Cytidine deaminase is an enzyme that converts cytidine to uridine. The site addressed here by an antibody Fv is a patchwork of loops, strands and helices, with charged side chains set among exposed backbone groups and a few hydrophobic surfaces.

Target sequence: MSMKPEVQAQLIRAARAVRRHAYAPYSRYPVGAALLTRSGKIYTGVNVENAAFPSGMCAERVAVFKAVSDGERAFEAIVVVTENGGAPCGACRQVLAEFGTDLEVVVADASGAVVLETTLAELLPASFGPQSLPGAEEA

Starting Fv: VH: QVQLVQSGAEVKKPGASVKVSCKAFGYTFTDYEMHWVRQAPGQGLEWVGWIIIKLDLQRYAQKFQGRVTMTRDTSISTAYMELSRLRSDDTAVYYCARSDYDRGLGMDSWGQGTMVTVSS VL: DIQMTQSPSSVSASVGDRVTIACQASQYINGFLNWYQQRPGKAPQLLIYKASNLQSGVPSRFSGSGSGTDFTLTINSLQPEDFATYYCQQTFRSPKTFGGGTKLEIK

Predicted structure:
Amino acid sequence: MSMKPEVQAQLIRAARAVRRHAYAPYSRYPVGAALLTRSGKIYTGVNVENAAFPSGMCAERVAVFKAVSDGERAFEAIVVVTENGGAPCGACRQVLAEFGTDLEVVVADASGAVVLETTLAELLPASFGPQSLPGAEEA
Amino acid sequence: QVQLVQSGAEVKKPGASVKVSCKAFGYTFTDYEMHWVRQAPGQGLEWVGWIIIKLDLQRYAQKFQGRVTMTRDTSISTAYMELSRLRSDDTAVYYCARSDYDRGLGMDSWGQGTMVTVSS
Amino acid sequence: DIQMTQSPSSVSASVGDRVTIACQASQYINGFLNWYQQRPGKAPQLLIYKASNLQSGVPSRFSGSGSGTDFTLTINSLQPEDFATYYCQQTFRSPKTFGGGTKLEIK
Repeated sequence: MSMKPEVQAQLIRAARAVRRHAYAPYSRYPVGAALLTRSGKIYTGVNVENAAFPSGMCAERVAVFKAVSDGERAFEAIVVVTENGGAPCGACRQVLAEFGTDLEVVVADASGAVVLETTLAELLPASFGPQSLPGAEEA
Repeated sequence: QVQLVQSGAEVKKPGASVKVSCKAFGYTFTDYEMHWVRQAPGQGLEWVGWIIIKLDLQRYAQKFQGRVTMTRDTSISTAYMELSRLRSDDTAVYYCARSDYDRGLGMDSWGQGTMVTVSS
Repeated sequence: DIQMTQSPSSVSASVGDRVTIACQASQYINGFLNWYQQRPGKAPQLLIYKASNLQSGVPSRFSGSGSGTDFTLTINSLQPEDFATYYCQQTFRSPKTFGGGTKLEIK
């Protein structure tokens, strides 16, 4: 069963609001993320690009790192807002999967319309585990 | 200290519904997840689903999707499982069990079990 | 769904013996593997969480090991109260599936 509509709307609003702070001069593709923890806290993140592409950081990982730095490790849902509803990258899926794959994943476009509603498990094929993709980070 | 107390045994006819309660004692009810696990006579353990108490967020095993509802009442520290359209193969002991993410969602406290018998 | 396969399904042993029970997941579960003991007529009890961590109050003769997809419960120097059924469970992905169980019987 997916998260309640009012919680989903709250996460979408948070991810949309933070997205304007993205540093994406190279791709021109700003991404906002909002991560819900089991304790009910919301952590936001934006992508932070770098001219040395491998040094960049995606919005989802920023949100996770903030949550973990705050002592939160149980994650229930993440909303990602992009211009056109692009899904999380492989490296972001792997970082999220460290904490279990039940995580609900919602992708919305810039207007807040939901493009994809799934789980991390569905985004991470059985043959594509963390050990078979040793830090598939890209710029 | 931690204790989960379930409602009593139920006998039901096929097609009926059953609602099992699980009252929590000795801990902060909203800080933990609650699982429901069943065991048919002479069989192994089968996960039915769970509820994140704080968020009122549920996930069910696919075979129960559409027939099971998990709820809670935080004012009385009680979780509930309702299973509808009962069949004879739903005859089992139903357990509630709490878990903690930091312990790998290990179910560290279990209720005593509620026998649900479905017979014509 | 992640299938959990336990072996053996039953084992006969004597008090004082060392027993090993295996559990294999059908896919990677990142150490989200728990072990339970169930005595006849009783609710299960948690023994080991996250593959190798001993639950509070569980005797040190119980230990867990393994990673990835292959996990082991070991009971050193069996005691009379250890004759029970043992279950593994993965919690990495819903449904949080259990193994089929291993019945440990007195020889």

Binder residues are marked VH or VL, unmarked residues belong to the target, and numbering is sequential along each chain. All structures and binding effects here are computed, and only experiments could confirm them.

Problem: VH E33 forms a salt bridge with R38, while VH R59 rests against D102 and hydrogen-bonds to its backbone. What does VH E33->D / VH R59->G do?

Solution: Predicted affinity decreases sharply, and the candidate has no reliable pose. Aspartate shortens the acid's reach and glycine removes a side chain, so either could be responsible. The starting design remains the template, meaning the best design so far.

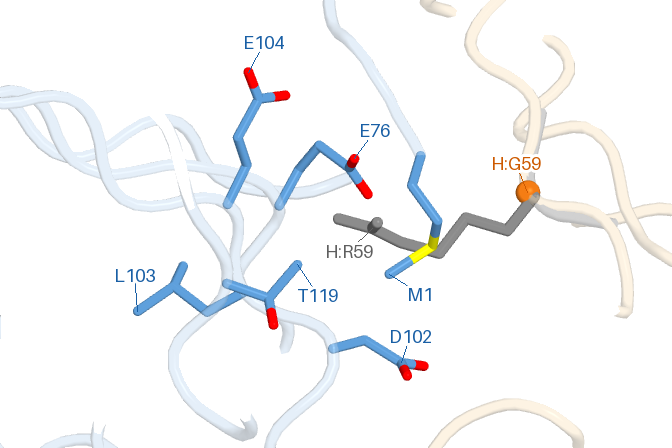
VH R59->G near D102 and E104, with the old side chain in gray, the new residue in orange and target residues in blue. The close-ups each come from a single predicted structure, whose polar contacts are dashed; a bond that most other predictions lack is treated as absent in the text.

Problem: VH L55 lies against R38 and E76. How does VH L55->H / VH R59->G fare, again changing the arginine beside D102?

Solution: The calculation strongly disfavors it and cannot place the Fv with confidence. The shared glycine is a suspect, although it is never tested alone.

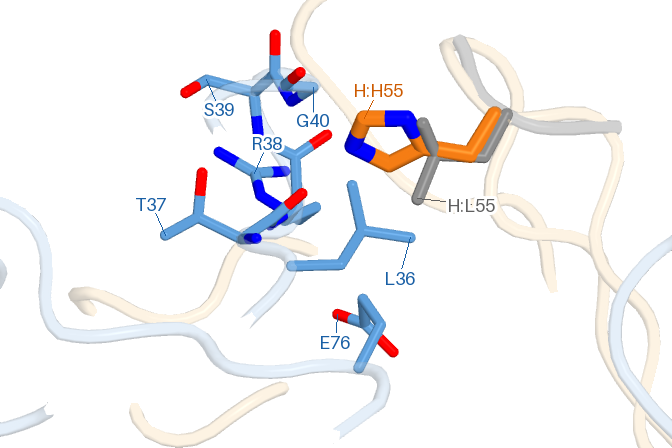
VH L55->H beside L36, R38 and E76, overlaid on the template's pose.

Problem: VL Y28 touches P130, and VL F32 meets F99. What follows from VL Y28->K / VL F32->P?

Solution: The modelled interaction gets much weaker, with no settled geometry. Two aromatic surfaces disappear together, and proline may also distort the loop.

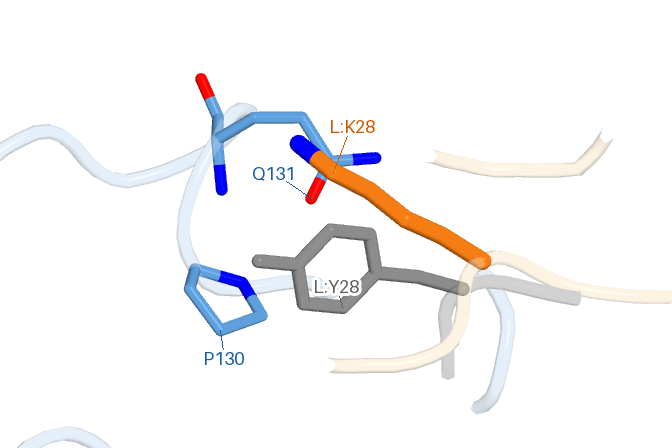
VL Y28->K near P130 and Q131, overlaid on the template's pose.

Problem: VH L57 contacts M3 and E76. VL F92 covers A97, G100 and T101, sharing a backbone hydrogen bond with T101. What about VH L57->V / VL F92->L?

Solution: This candidate comes out far behind in the prediction. Its contacts are uncertain, but the smaller side chains may fill their spaces poorly despite staying hydrophobic.

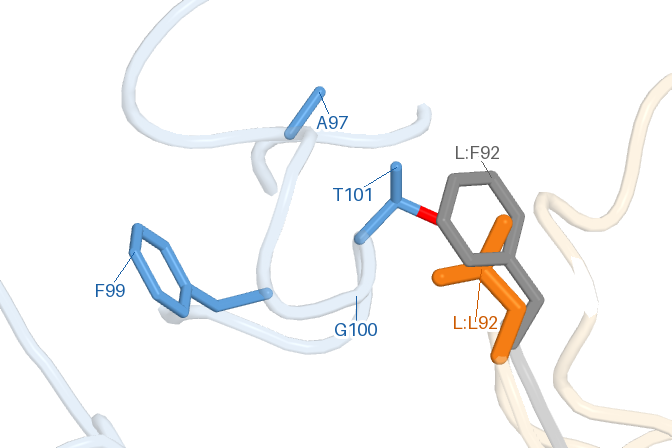
VL F92->L beside A97, G100 and T101, overlaid on the template's pose.

Problem: VH Y101 sits against R73, A74 and F99, hydrogen-bonding to the backbones of R73 and F99. VL S94 hydrogen-bonds with D102. How does the model treat VH Y101->F / VL S94->T?

Solution: It rates the candidate much less likely to bind and finds no dependable pose. The missing tyrosine hydroxyl could matter, as could crowding near D102 from threonine's extra methyl group.

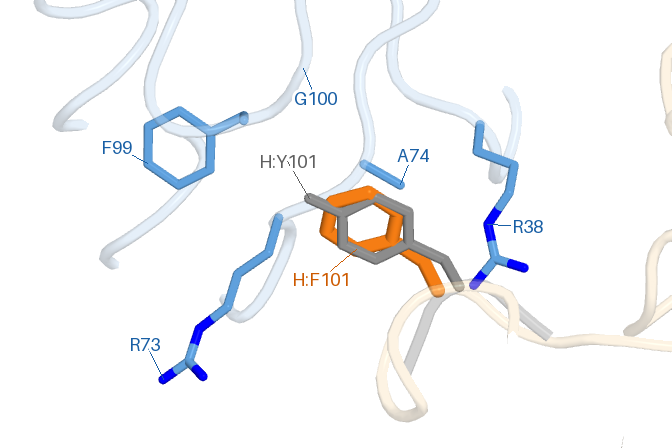
VH Y101->F among R73, A74 and F99.

Problem: At those same positions, facing the R73 patch and D102, what happens with VH Y101->D / VL S94->N?

Solution: Predicted affinity again decreases steeply, leaving the contacts unresolved. An acid near R73 might not make up for a lost ring, and asparagine may fit D102 less well than serine.

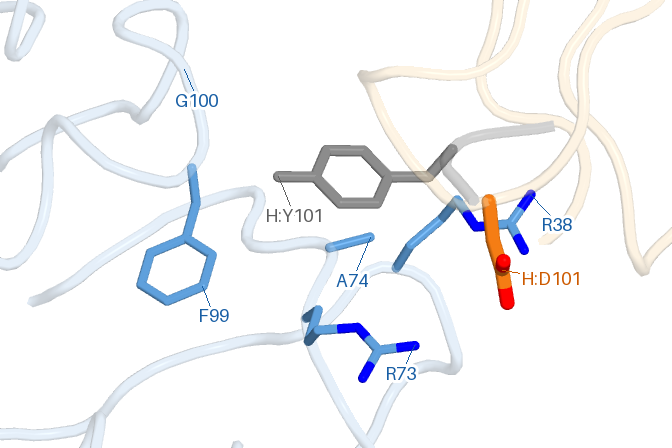
VH Y101->D near R73, A74 and F99, overlaid on the template's pose.

Problem: VL F92 lays its ring across A97, G100 and T101. What is the effect of VL F92->Y alone?

Solution: The calculation favors it, and it becomes the template. Tyrosine keeps those contacts and adds a hydrogen bond to the backbone of A97. Its hydroxyl probably satisfies an exposed carbonyl at little cost to packing.

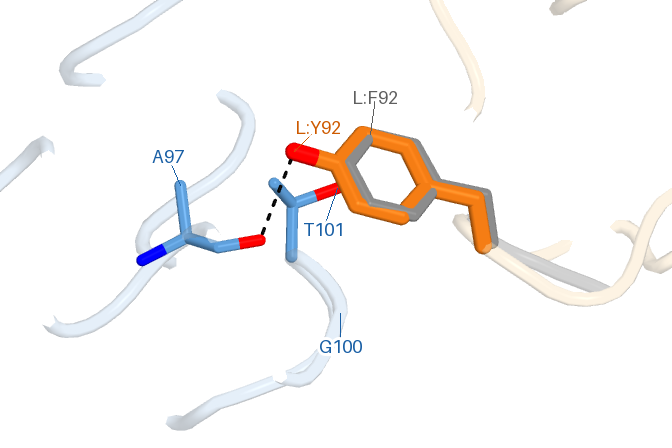
VL F92->Y against A97, G100 and T101.

Problem: VH E33 still leans on R38 and pairs with its charge. Where does VH E33->Y lead?

Solution: The modelled interaction gets weaker, and no clear pose emerges. In this template, tyrosine apparently fails to compensate for the salt bridge.

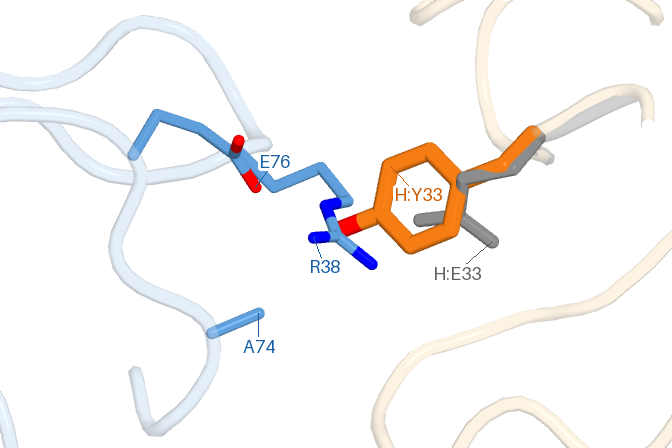
VH E33->Y near R38, A74 and E76, overlaid on the template's pose.

Problem: VH L57 now touches M3, while VL Y28 lies along S127 through P130 and makes a backbone hydrogen bond to S127. What comes of VH L57->D / VL Y28->V?

Solution: By the model, binding is far less likely, and the placement is unreliable. A charge beside methionine may be costly, and valine offers the target loop much less surface.

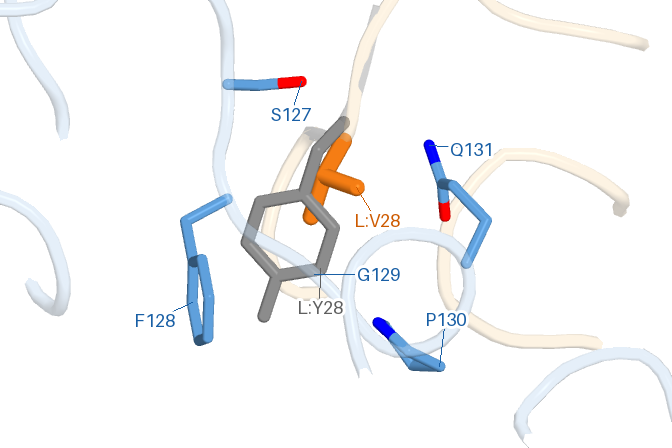
VL Y28->V beside S127, F128 and P130, overlaid on the template's pose.

Problem: VH L105 only grazes R38, and VL R93 rests on A121. How does VH L105->Y / VL R93->S compare?

Solution: Predicted affinity increases, and both replacements enter the template. VL S93 hydrogen-bonds to T101, while VH Y105 just brushes A74 and E76. Elsewhere, VH L57 gains contact with S2, VL Y28 stops packing against S127, and VH Y101 loses its hydrogen bonds to R73 and F99, which suggests these are dispensable here. The bond to T101 is a plausible benefit, but neither replacement is isolated.

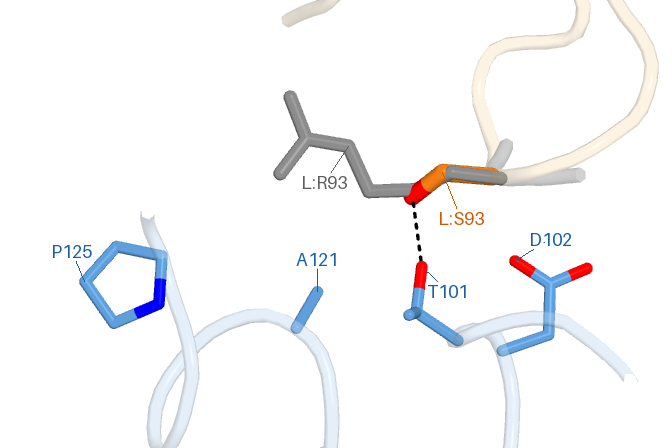
VL R93->S near T101, D102 and A121.

Problem: VH L55 contacts R38 and E76, and VH Y101 still meets R73 and A74. What does VH L55->T / VH Y101->K bring?

Solution: The pair is heavily disfavored by the calculation. VH T55 makes no lasting contact, VH K101 lies against R38 and A74, and VH I52 loses touch with E76. Thinner packing and a positive charge near target arginines are both likely costs.

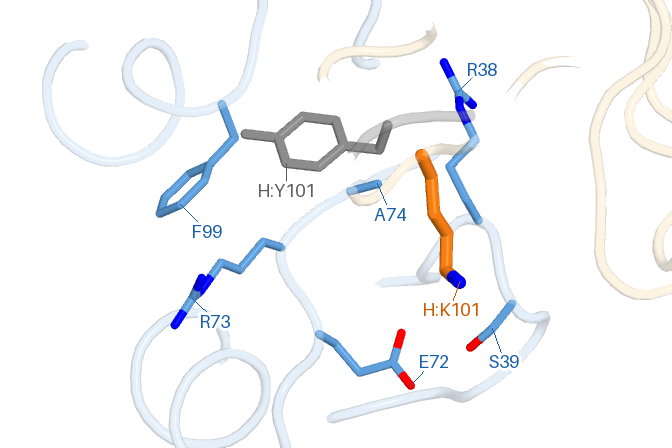
VH Y101->K among R38, R73 and A74.

Problem: VH E33 retains its salt bridge to R38, and VL S93 bonds to T101. What results from VH E33->Y / VL S93->T?

Solution: This candidate comes out ahead in the prediction and becomes the template. VH Y33 nestles against R38 and E76 and hydrogen-bonds to E76, while VL T93 keeps the bond to T101. The backbone of VH T30 gains a hydrogen bond to R38, and VH L57 leaves S2.

The same tyrosine is disfavored alone in the earlier template, so context seems to matter. The accompanying threonine could make the difference, as could the intervening replacements, including VH Y105 near E76.

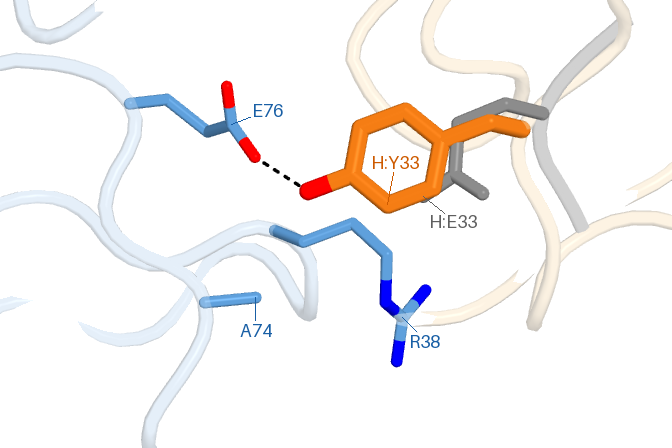
VH E33->Y beside R38, A74 and E76.

Problem: VH Y32 has only a glancing contact with R38, and VH K54 lies against S39. What happens with VH Y32->F / VH K54->D?

Solution: A large decrease in predicted affinity follows, without a trustworthy pose. Aspartate may be too short to reach S39, but these modest contacts do not readily explain so large an effect.

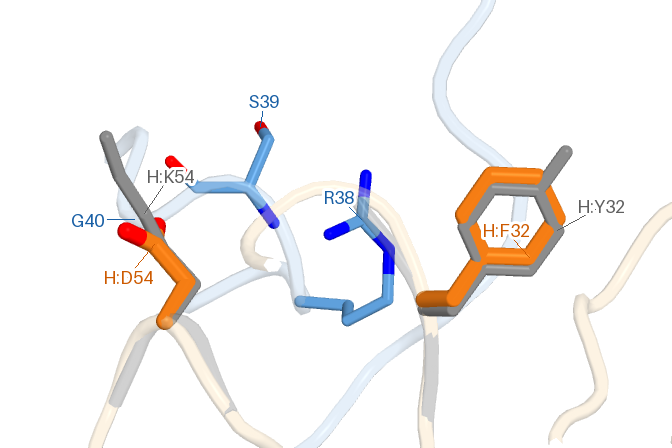
VH Y32->F / VH K54->D near R38, S39 and G40, overlaid on the template's pose.

Problem: VL Y28 now rests on F128, and VL T93 hydrogen-bonds to T101. How does VL Y28->R / VL T93->V fare?

Solution: The modelled interaction gets far weaker and its geometry becomes uncertain, so the template stays. Valine resembles threonine in shape but lacks its hydroxyl, and arginine gives up an aromatic pairing. Either loss might contribute.

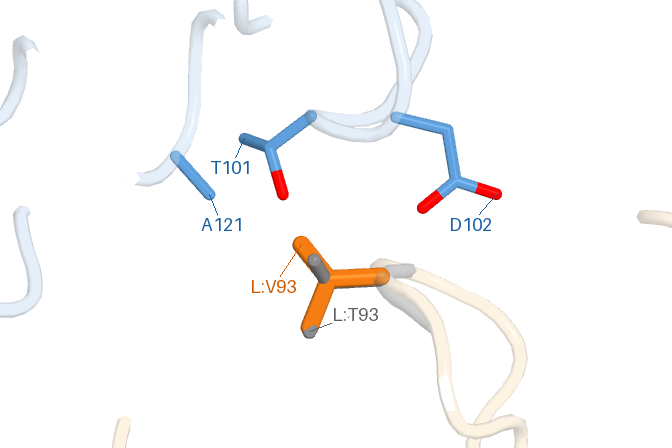
VL T93->V near T101, D102 and A121, overlaid on the template's pose.

The best design overall carries VH E33->Y / VH L105->Y / VL F92->Y / VL R93->T. It stands far ahead of the start in the prediction, and its interface is modelled with moderate confidence.

Final sequence: VH: QVQLVQSGAEVKKPGASVKVSCKAFGYTFTDYYMHWVRQAPGQGLEWVGWIIIKLDLQRYAQKFQGRVTMTRDTSISTAYMELSRLRSDDTAVYYCARSDYDRGYGMDSWGQGTMVTVSS VL: DIQMTQSPSSVSASVGDRVTIACQASQYINGFLNWYQQRPGKAPQLLIYKASNLQSGVPSRFSGSGSGTDFTLTINSLQPEDFATYYCQQTYTSPKTFGGGTKLEIK

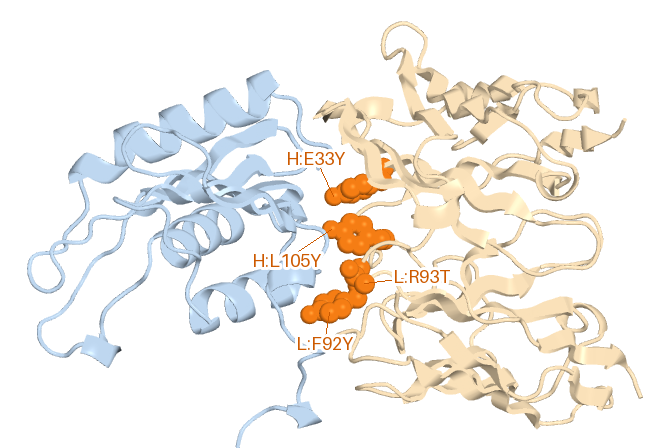
The whole complex, with the target pale blue, the binder pale orange and side chains that differ from the start as orange spheres.

Along the target's A97 to D102 stretch, the predictions favor packing combined with hydrogen bonds. The clearest case is tyrosine at VL 92, whose hydroxyl reaches the target backbone. The favored designs also offer serine or threonine at VL 93 for T101, and surround D102 with VL S94, VL K96 and VH R59. Around R38 and E76, they use hydrophobic VH I52 and VH L55, plus tyrosine at VH 33, which is favored only in the design that also holds VH Y105 and VL T93.

The predictions further favor keeping the rings of VH Y101, VL Y28 and VL F32. They caution against shrinking VH 54, 55, 57 or 59, exchanging those rings for charges or proline, and removing the hydroxyl at VL 93, though each of these cautions rests on paired replacements.